# Exploring a nanobody's interface with a PqqD family chaperone

The target was a lasso peptide biosynthesis PqqD family chaperone from Micromonosporaceae, or possibly one domain of it.

Target sequence: MTLRLHDDIVLNETEYGAVLLNQRRGTYWQLNPTGTAIIKAMLENDDVEATAKVLAERFDVDFERACQDVRSLVAEMQAAGAFR

Starting nanobody, numbered sequentially rather than by an antibody scheme: QVQLQESGGGLVQAGGSLRLSCAASGSPISLYDMGWYRQAPGKEREQVAGISSGGTINYADSVKGRFTISRDNDTVYLQMNSLKPEDTAVYYCAAKRHRVSPFILAAMYWGQGTQVTVSS

Computed backbone of the complex, before any changes:
């Protein structure tokens, strides 16, 4: 199953991260660079381990911690209604 | 995450009063900067009143002395007195929180809105 943003939500990249904006309701989340990388990669391939591997290399963090971070952020955004 | 539901809107004659309520669930409102915003047809949404998580209150110049924001447990109120036709708008409750998590620097949530109509 491919992870998809809710129909009303757009991702707008910024110089140091991204904003996810619900254009109808106005709800938004401002992400830092690490959070942005997680969400973009998960939207591209919906693969926790592949995403975590990229994070571990890019941000010099432990792979298992990166997996935890990916799962945690996706779950948090899911609970907040960001995905279909 | 916090979920917000406004109530108390309606039709009122100029000079009258209304009290709006914003019931919050899913998260304590003490963690949030809370605000009331309004949007008239064809206009951008503007903040009319705010109360920070620390209790600091602010108002737009157009409503100072007429509107009062307050909160009690998980409800935020907007007392609107001396209403004018120019106050006609959909009123929205909003909650903003900083440092939501290690990856989310800020988040802002909105209610569905409640219509306030002030007849002359």
């Amino acid at each position: 199953m491919t992870l998809r943003l809710h129909d009303d939500i757009v991702l707008n990249e910024t110089e140091y991260g991204a904003v996810l904006l619900n254009q109808r309701r106005g709800t938004y989340w401002q992400l830092n660079p690490t959070g942005t990388a997680i969400i973009k990669a998960m939207l591209e391939n919906d693969d926790v381990e592949a995403t975590a591997k990229v994070l571990a290399e890019r941000f010099d963090v432990d792979f298992e911690r990166a997996c935890q971070d990916v799962r945690s952020l996706v779950a948090e955004m899911q609970a907040a209604g960001a995905f279909r | 995450q916090v979920q917000l539901q406004e109530s108390g809107g309606g039709l009122v004659q100029a000079g009258g009063s209304l009290r709006l309520s914003c019931a919050a669930s899913g998260s304590p409102i003490s963690l949030y900067d809370m605000g009331w915003y309004r949007q008239a047809p064809g206009k951008e949404r503007e903040q009319v009143a705010g109360i920070s998580s620390g209790g600091t209150i602010n108002y737009a110049d157009s409503v100072k002395g007429r509107f009062t924001i307050s909160r009690d447990n998980d409800t935020v109120y907007l007392q609107m007195n001396s209403l004018k036709p120019e106050d006609t708008a959909v009123y929205y409750c909003a909650a903003k929180r900083h440092r939501v998590s290690p990856f989310i620097l800020a988040a802002m949530y909105w209610g569905q809105g409640t219509q306030v109509t002030v007849s002359s």

Every structure and every effect on binding described here was predicted by computation, not measured.

## The CDR3 loop and the target's Trp29

The first variant, I104A/A106G in the binder's CDR3 loop, was predicted to diminish binding greatly. Ile104 had nestled among the target's Trp29, Leu31, Leu73, Glu76 and Met77, where strand meets helix, and Ala106 had hydrogen-bonded backbone to backbone with target Gln30. Afterwards, the binder could not be placed reliably. Alanine offers less hydrophobic surface than isoleucine and glycine loosens a backbone, so either mutation could have contributed.

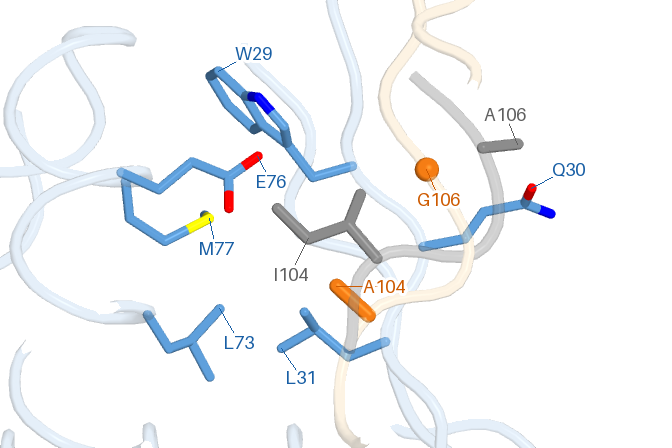
I104A/A106G near target Trp29, Gln30, Leu31 and Leu73, with old side chains in gray, new ones in orange and target residues in blue. Throughout, dashed lines are the polar contacts of just the one model drawn; only those that persist from model to model count as bonds in the text.

Computed binding also went down sharply with P102N/I104H. The backbone of binder Pro102 had hydrogen-bonded to target Asn32, but this variant gave no trustworthy arrangement for comparison. A polar histidine may have suited the largely oily surroundings of position 104 poorly, though its effect was not separated from that of losing the proline.

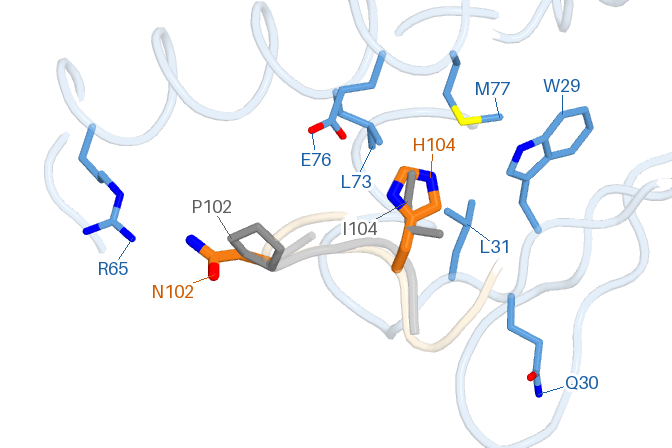
P102N/I104H with target residues including Trp29, Leu31, Arg65, Leu73 and Met77.

Y109K alone was expected to reduce affinity severely. The binder's Tyr109 had rested against target Thr27 and Trp29 and hydrogen-bonded to the latter. With lysine, the modelled complex became uncertain, suggesting that a flexible, charged chain was a poor substitute for the broad aromatic ring.

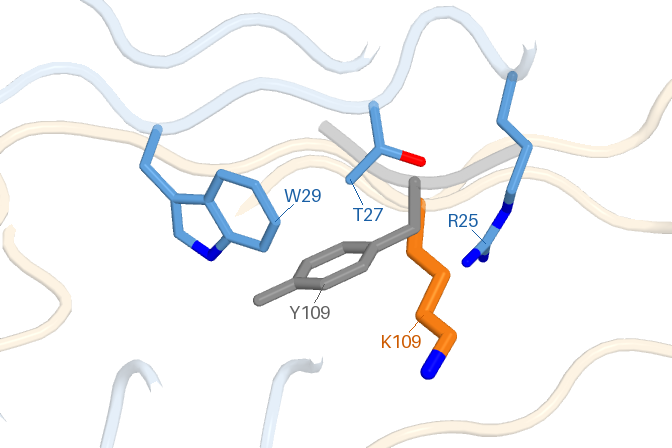
Y109K beside target Arg25, Thr27 and Trp29.

## Around the target's Tyr28 and Glu76

K96E/M108I was predicted to diminish binding. Reversing the charge at binder position 96 removed a hydrogen bond to target Tyr28, and binder Ala107 lost its packing against target Trp29. Ile108, like the methionine before it, both touched Tyr28 and paired with its backbone. The lost hydrogen bond was a plausible cause, but the isoleucine could also have mattered.

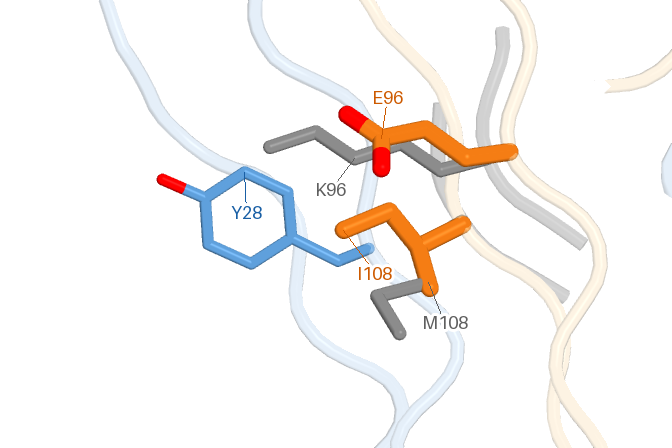
K96E/M108I around target Tyr28.

With V100P/S101L, computed binding fell steeply. Binder Val100 had only grazed the target's helical Glu76, while Ser101 had hydrogen-bonded to it. No dependable pose emerged for the variant. Leucine's side chain cannot donate a hydrogen bond to a carboxylate, and proline may also have bent the loop unfavorably.

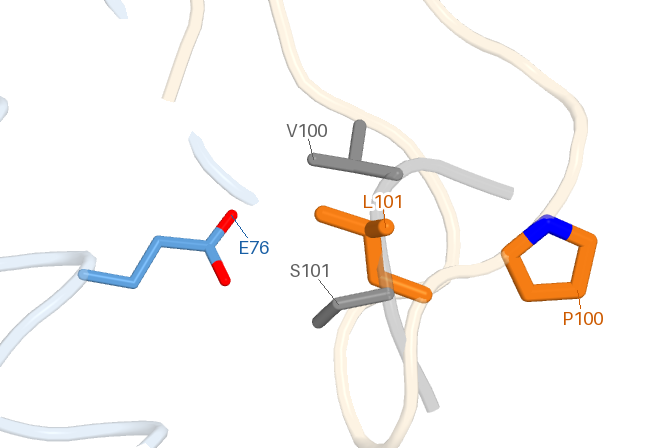
V100P/S101L next to target Glu76.

M108G was expected to reduce affinity. Glycine preserved the backbone pairing with target Tyr28 but had no side chain to lay against it. The binder's Trp110 and Gln112 found new contacts, while its Lys96 and Tyr109 lost hydrogen bonds and its Ile104 parted from target Met77. A side chain at 108 therefore seemed to support both local packing and the surrounding interface.

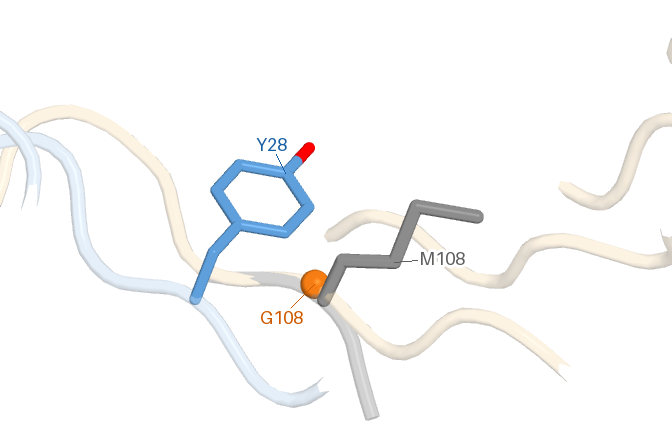
M108G beside target Tyr28.

Computed binding went down for V100S/A106D. The new Ser100 hydrogen-bonded to target Glu76, and Asp106 kept the backbone link to target Gln30. However, binder Lys96 lost its bond to target Tyr28, and binder Ile104 no longer reached target Met77. The added polar contact apparently did not make up for the other changes.

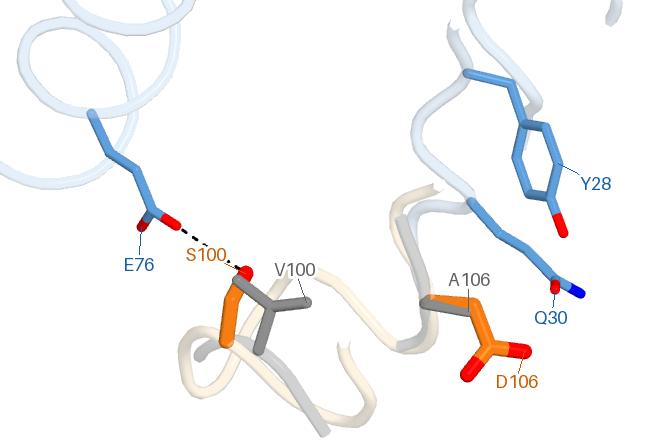
V100S/A106D with target Tyr28, Gln30 and Glu76.

## Along the target strand from Asn32 to Tyr28

P102G left predicted binding about the same. Glycine made the same hydrogen bond to target Asn32 as proline had, which made sense for a contact that used the binder's backbone. The proline ring appeared dispensable, but the starting sequence remained the working design.

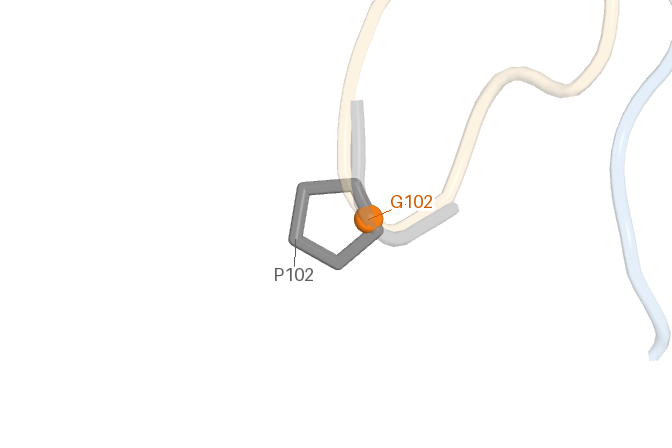
P102G, with no target residue near enough to be drawn.

L105I was predicted to boost binding, and it entered the working design. Binder Leu105 had paired with the backbone of target Gln30 and leaned against Gln30, Leu31 and Asn32. Isoleucine retained only the bond and packing with Gln30, so added contact did not explain the gain. One possibility is that isoleucine, which branches close to the backbone, favored the extended shape needed to run alongside the target's strand.

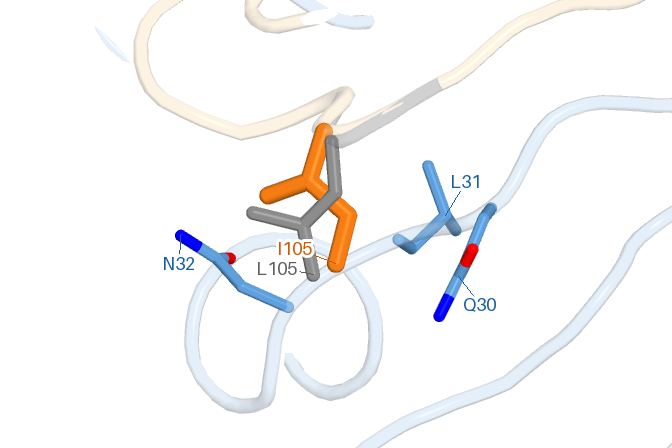
L105I alongside target Gln30, Leu31 and Asn32.

On that background, computed binding went up with D33R/M108L, and both mutations were carried forward. Binder position 33, in CDR1, had no lasting contact with the target as either aspartate or arginine. Leu108 kept methionine's backbone bond and packing with target Tyr28, while binder Tyr109 gained packing against target Trp29 relative to the previous working design. Leucine may have fitted more neatly, or the charge reversal may have acted indirectly; neither was tested alone.

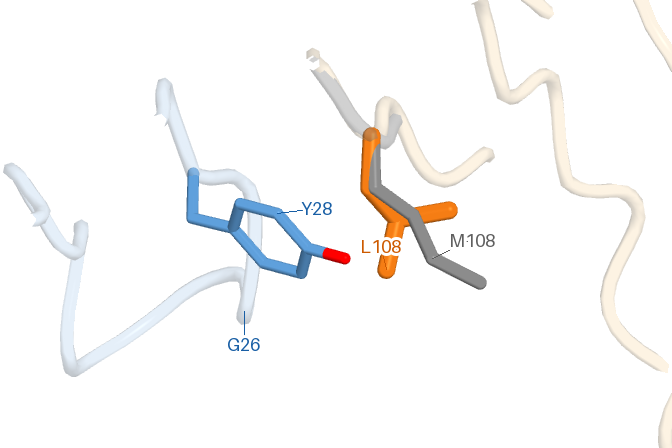
M108L near target Gly26 and Tyr28.

S101R/L108F was expected to reduce affinity greatly. Arg101 replaced serine's hydrogen bond to target Glu76 with a salt bridge and packing, and Phe108 maintained the contacts with target Tyr28. Binder Ile105 gained contact with target Leu31 and Asn32, but binder Ile104 came away from target Trp29, and binder Trp110 lost its backbone bond to target Arg25. One or both bulkier residues may have displaced the loop, at a cost the salt bridge could not repay.

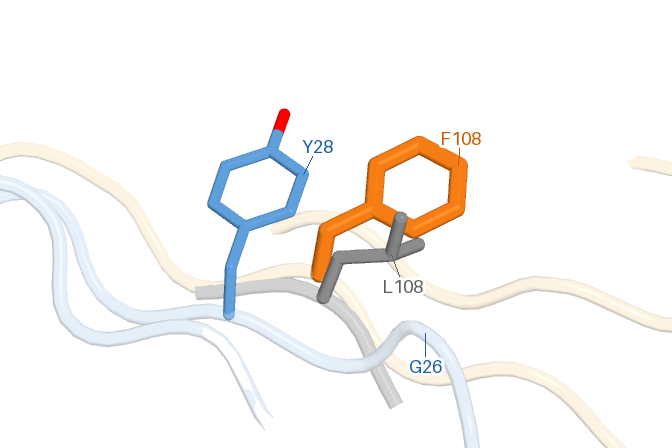
L108F near target Gly26 and Tyr28.

## The middle of CDR3 and the target's helices

F103Y/Y109M was predicted to diminish binding. Binder Phe103 had sat among the target's helical Thr34, Gly35, Ile38, Asp69 and Leu73, with its backbone bonded to that of Asn32. Tyrosine kept all this and added a hydrogen bond to Asp69. Met109 still touched target Thr27 and Trp29 but lacked the hydrogen bond to Trp29, and binder Ser101 lost its bond to target Glu76. Those losses, or the cost of burying a hydroxyl, may have outweighed the new bond.

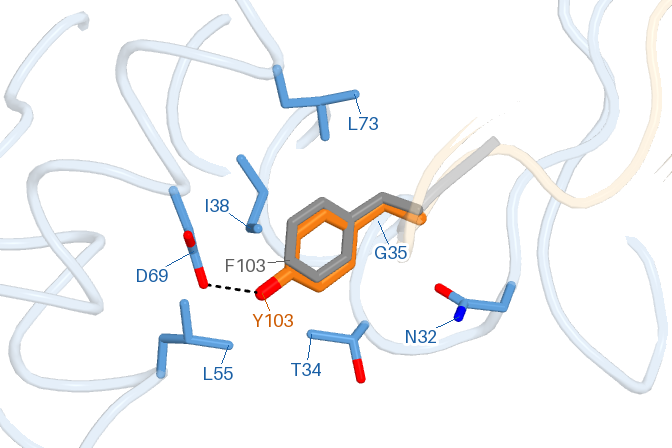
F103Y among target residues including Thr34, Gly35, Ile38, Asp69 and Leu73.

For P102Q/A107M, computed binding went down. Gln102 added a hydrogen bond to target Arg65, and Met107 pressed against target Trp29, which alanine had only brushed. The binder's Gln1 and Ile105 gained contacts too. Yet binder Ile104 again lost target Trp29, and binder Trp110 lost its bond to target Arg25. The same losses had accompanied S101R/L108F, hinting that these contacts were worth more than the additions.

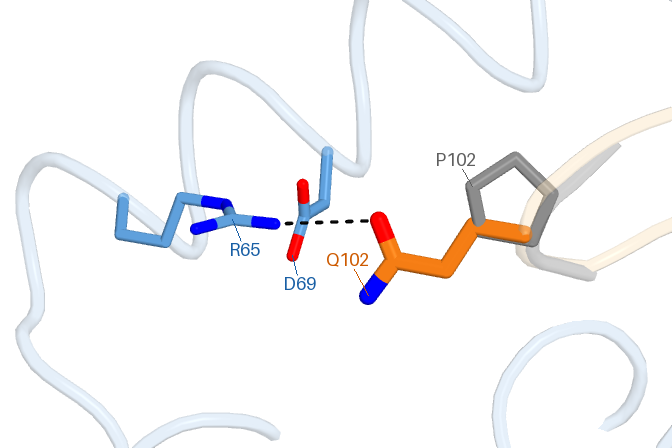
P102Q with target Arg65 and Asp69.

P102Y/I104V was expected to enhance affinity, and the pair joined the working design. Tyr102 preserved the backbone bond to target Asn32. The smaller Val104 stayed against target Trp29 but gave up Leu73, Glu76 and Met77, while Gln112 in the binder's framework settled against target Arg25. The contacts did not clearly explain the gain or assign it to either mutation. They did suggest that position 104 need not reach the helix.

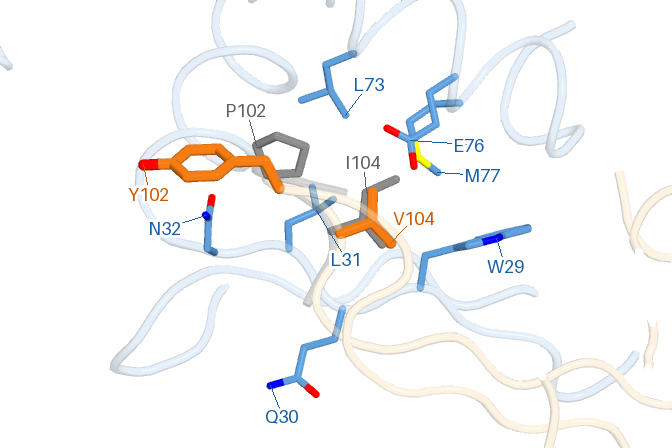
P102Y/I104V with target residues including Trp29, Asn32, Leu73, Glu76 and Met77.

## Side chains flanking the target's Tyr28, Trp29 and Gln30

L108I was predicted to diminish binding relative to this updated working design. Isoleucine made the same backbone bond and side-chain contact with target Tyr28 as leucine, and binder Trp110 even gained a hydrogen bond to the backbone of target Gly26. The contacts offered no explanation, and the swap that had helped at 105 did not transfer to 108.

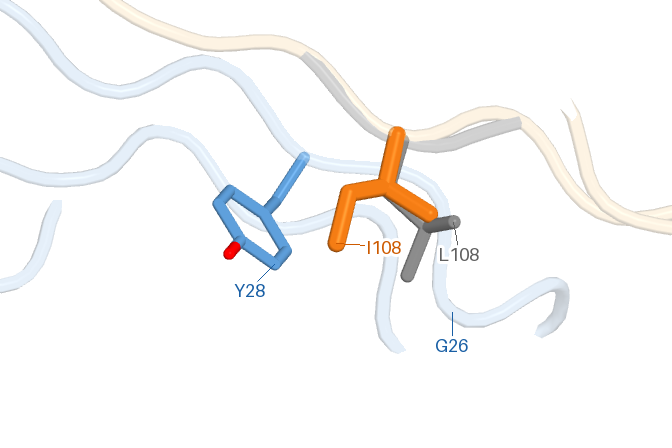
L108I beside target Gly26 and Tyr28.

Computed binding dropped with Y109D. Where tyrosine had covered target Thr27 and Trp29 and hydrogen-bonded to Trp29, the short aspartate merely skimmed Thr27. Binder Trp110 gained a bond to target Gly26, but binder Gln112 left target Arg25. With both lysine and aspartate faring poorly at 109, the site seemed to prefer a large, uncharged ring to a charge of either sign.

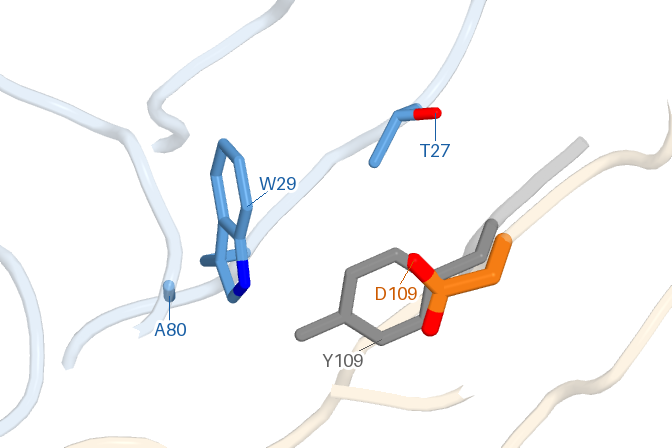
Y109D with target Thr27, Trp29 and Ala80.

V100Y was expected to reduce affinity. Valine had made only glancing contact with target Glu76, and the much larger tyrosine did little more, brushing Glu76 and Trp29. Meanwhile, binder Gln112 lost its contact with target Arg25. The ring apparently found no useful surface to cover, although the source of the penalty remained unclear.

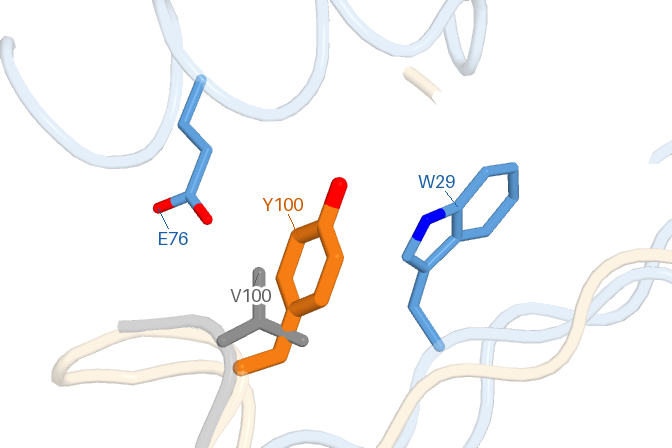
V100Y near target Trp29 and Glu76.

I105Q/L108F sent computed binding far down. Gln105 held on to target Gln30 and also touched Asn32, Phe108 kept the contacts with target Tyr28, and binder Gln112 slipped off target Arg25. These modest changes hardly accounted for so large a fall. Both variants containing Phe108 did very poorly, which cast suspicion on its bulk, but it was never tested alone and a polar residue at 105 may also have hurt.

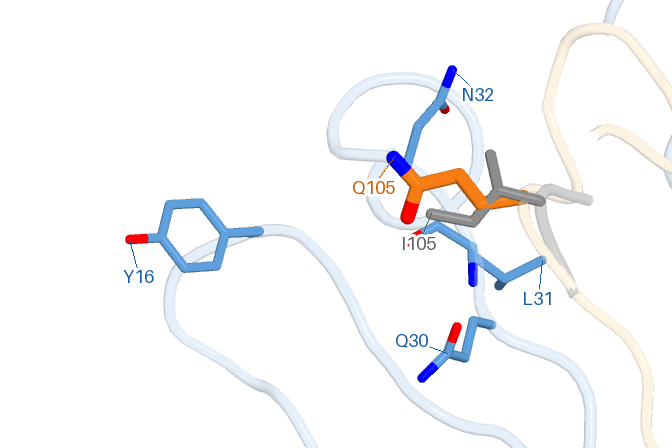
I105Q with target Tyr16, Gln30, Leu31 and Asn32.

With L108V, expected affinity was essentially unchanged, and leucine stayed in the working design. Valine reproduced both the backbone pairing and the packing with target Tyr28. Because valine branches next to the backbone just as isoleucine does, that branching alone could not explain the result for L108I.

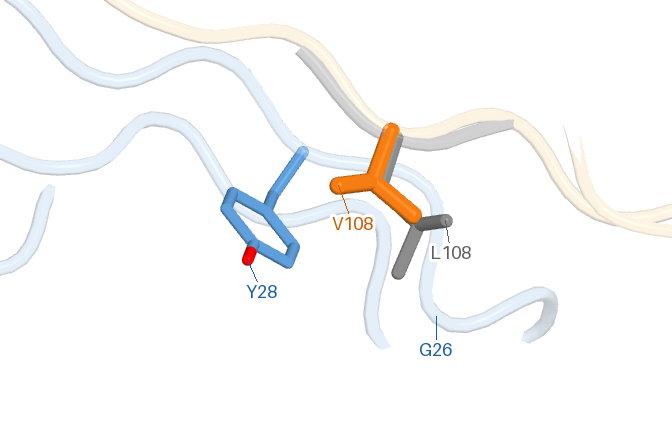
L108V beside target Gly26 and Tyr28.

## The interface as a whole

The best design combined D33R/P102Y/I104V/L105I/M108L. It was predicted to bind far better than the starting nanobody, and its interface was modelled with confidence.

Final sequence: QVQLQESGGGLVQAGGSLRLSCAASGSPISLYRMGWYRQAPGKEREQVAGISSGGTINYADSVKGRFTISRDNDTVYLQMNSLKPEDTAVYYCAAKRHRVSYFVIAALYWGQGTQVTVSS

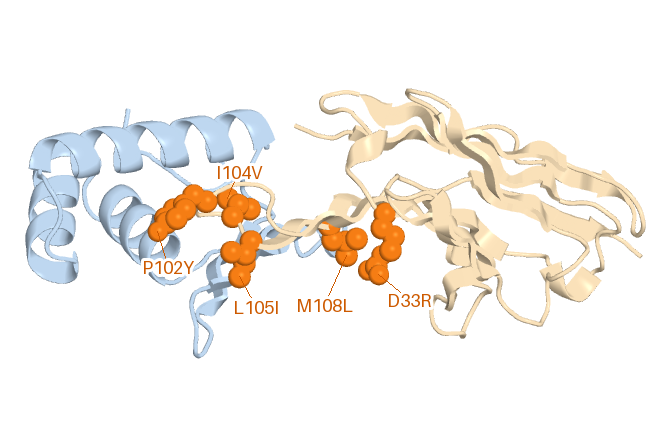
The whole final complex, with the target in pale blue, the binder in pale orange and side chains that differ from the start as orange spheres.

The predictions favored a CDR3 that ran along the target's strand, with binder positions 103, 105, 106 and 108 bonding backbone to backbone with target Asn32, Gln30 and Tyr28. On that scaffold, they favored compact hydrophobic side chains: isoleucine at 105, leucine or valine at 108 against target Tyr28, and valine at 104 against target Trp29, at least together with Tyr102. Binder position 102 bonded through its backbone and also tolerated glycine, while Arg33 arrived with Leu108 and had no evident role of its own.

Aromatic residues of the binder flanked this stretch, with Phe103 lodged against the helices and Tyr109 lying on target Thr27 and Trp29. The case for Tyr109 was the more direct, since single replacements lowered predicted binding. The best design also retained hydrogen bonds from binder Lys96 to target Tyr28 and from binder Ser101 to target Glu76, with its framework residues Trp110 and Gln112 meeting the target around Arg25.

The predictions argued against a charge at binder position 109, glycine or isoleucine at 108, and tyrosine at 100. Less certainly, because the mutations came in pairs, they disfavored alanine or histidine at 104, glutamine at 105, phenylalanine at 108 and large replacements for Ser101. New hydrogen bonds or a salt bridge did not by themselves signal better computed binding. What the predictions favored was an intact backbone pairing, with modestly sized hydrophobic side chains and a tyrosine seated against the target's Tyr28 and Trp29 patch.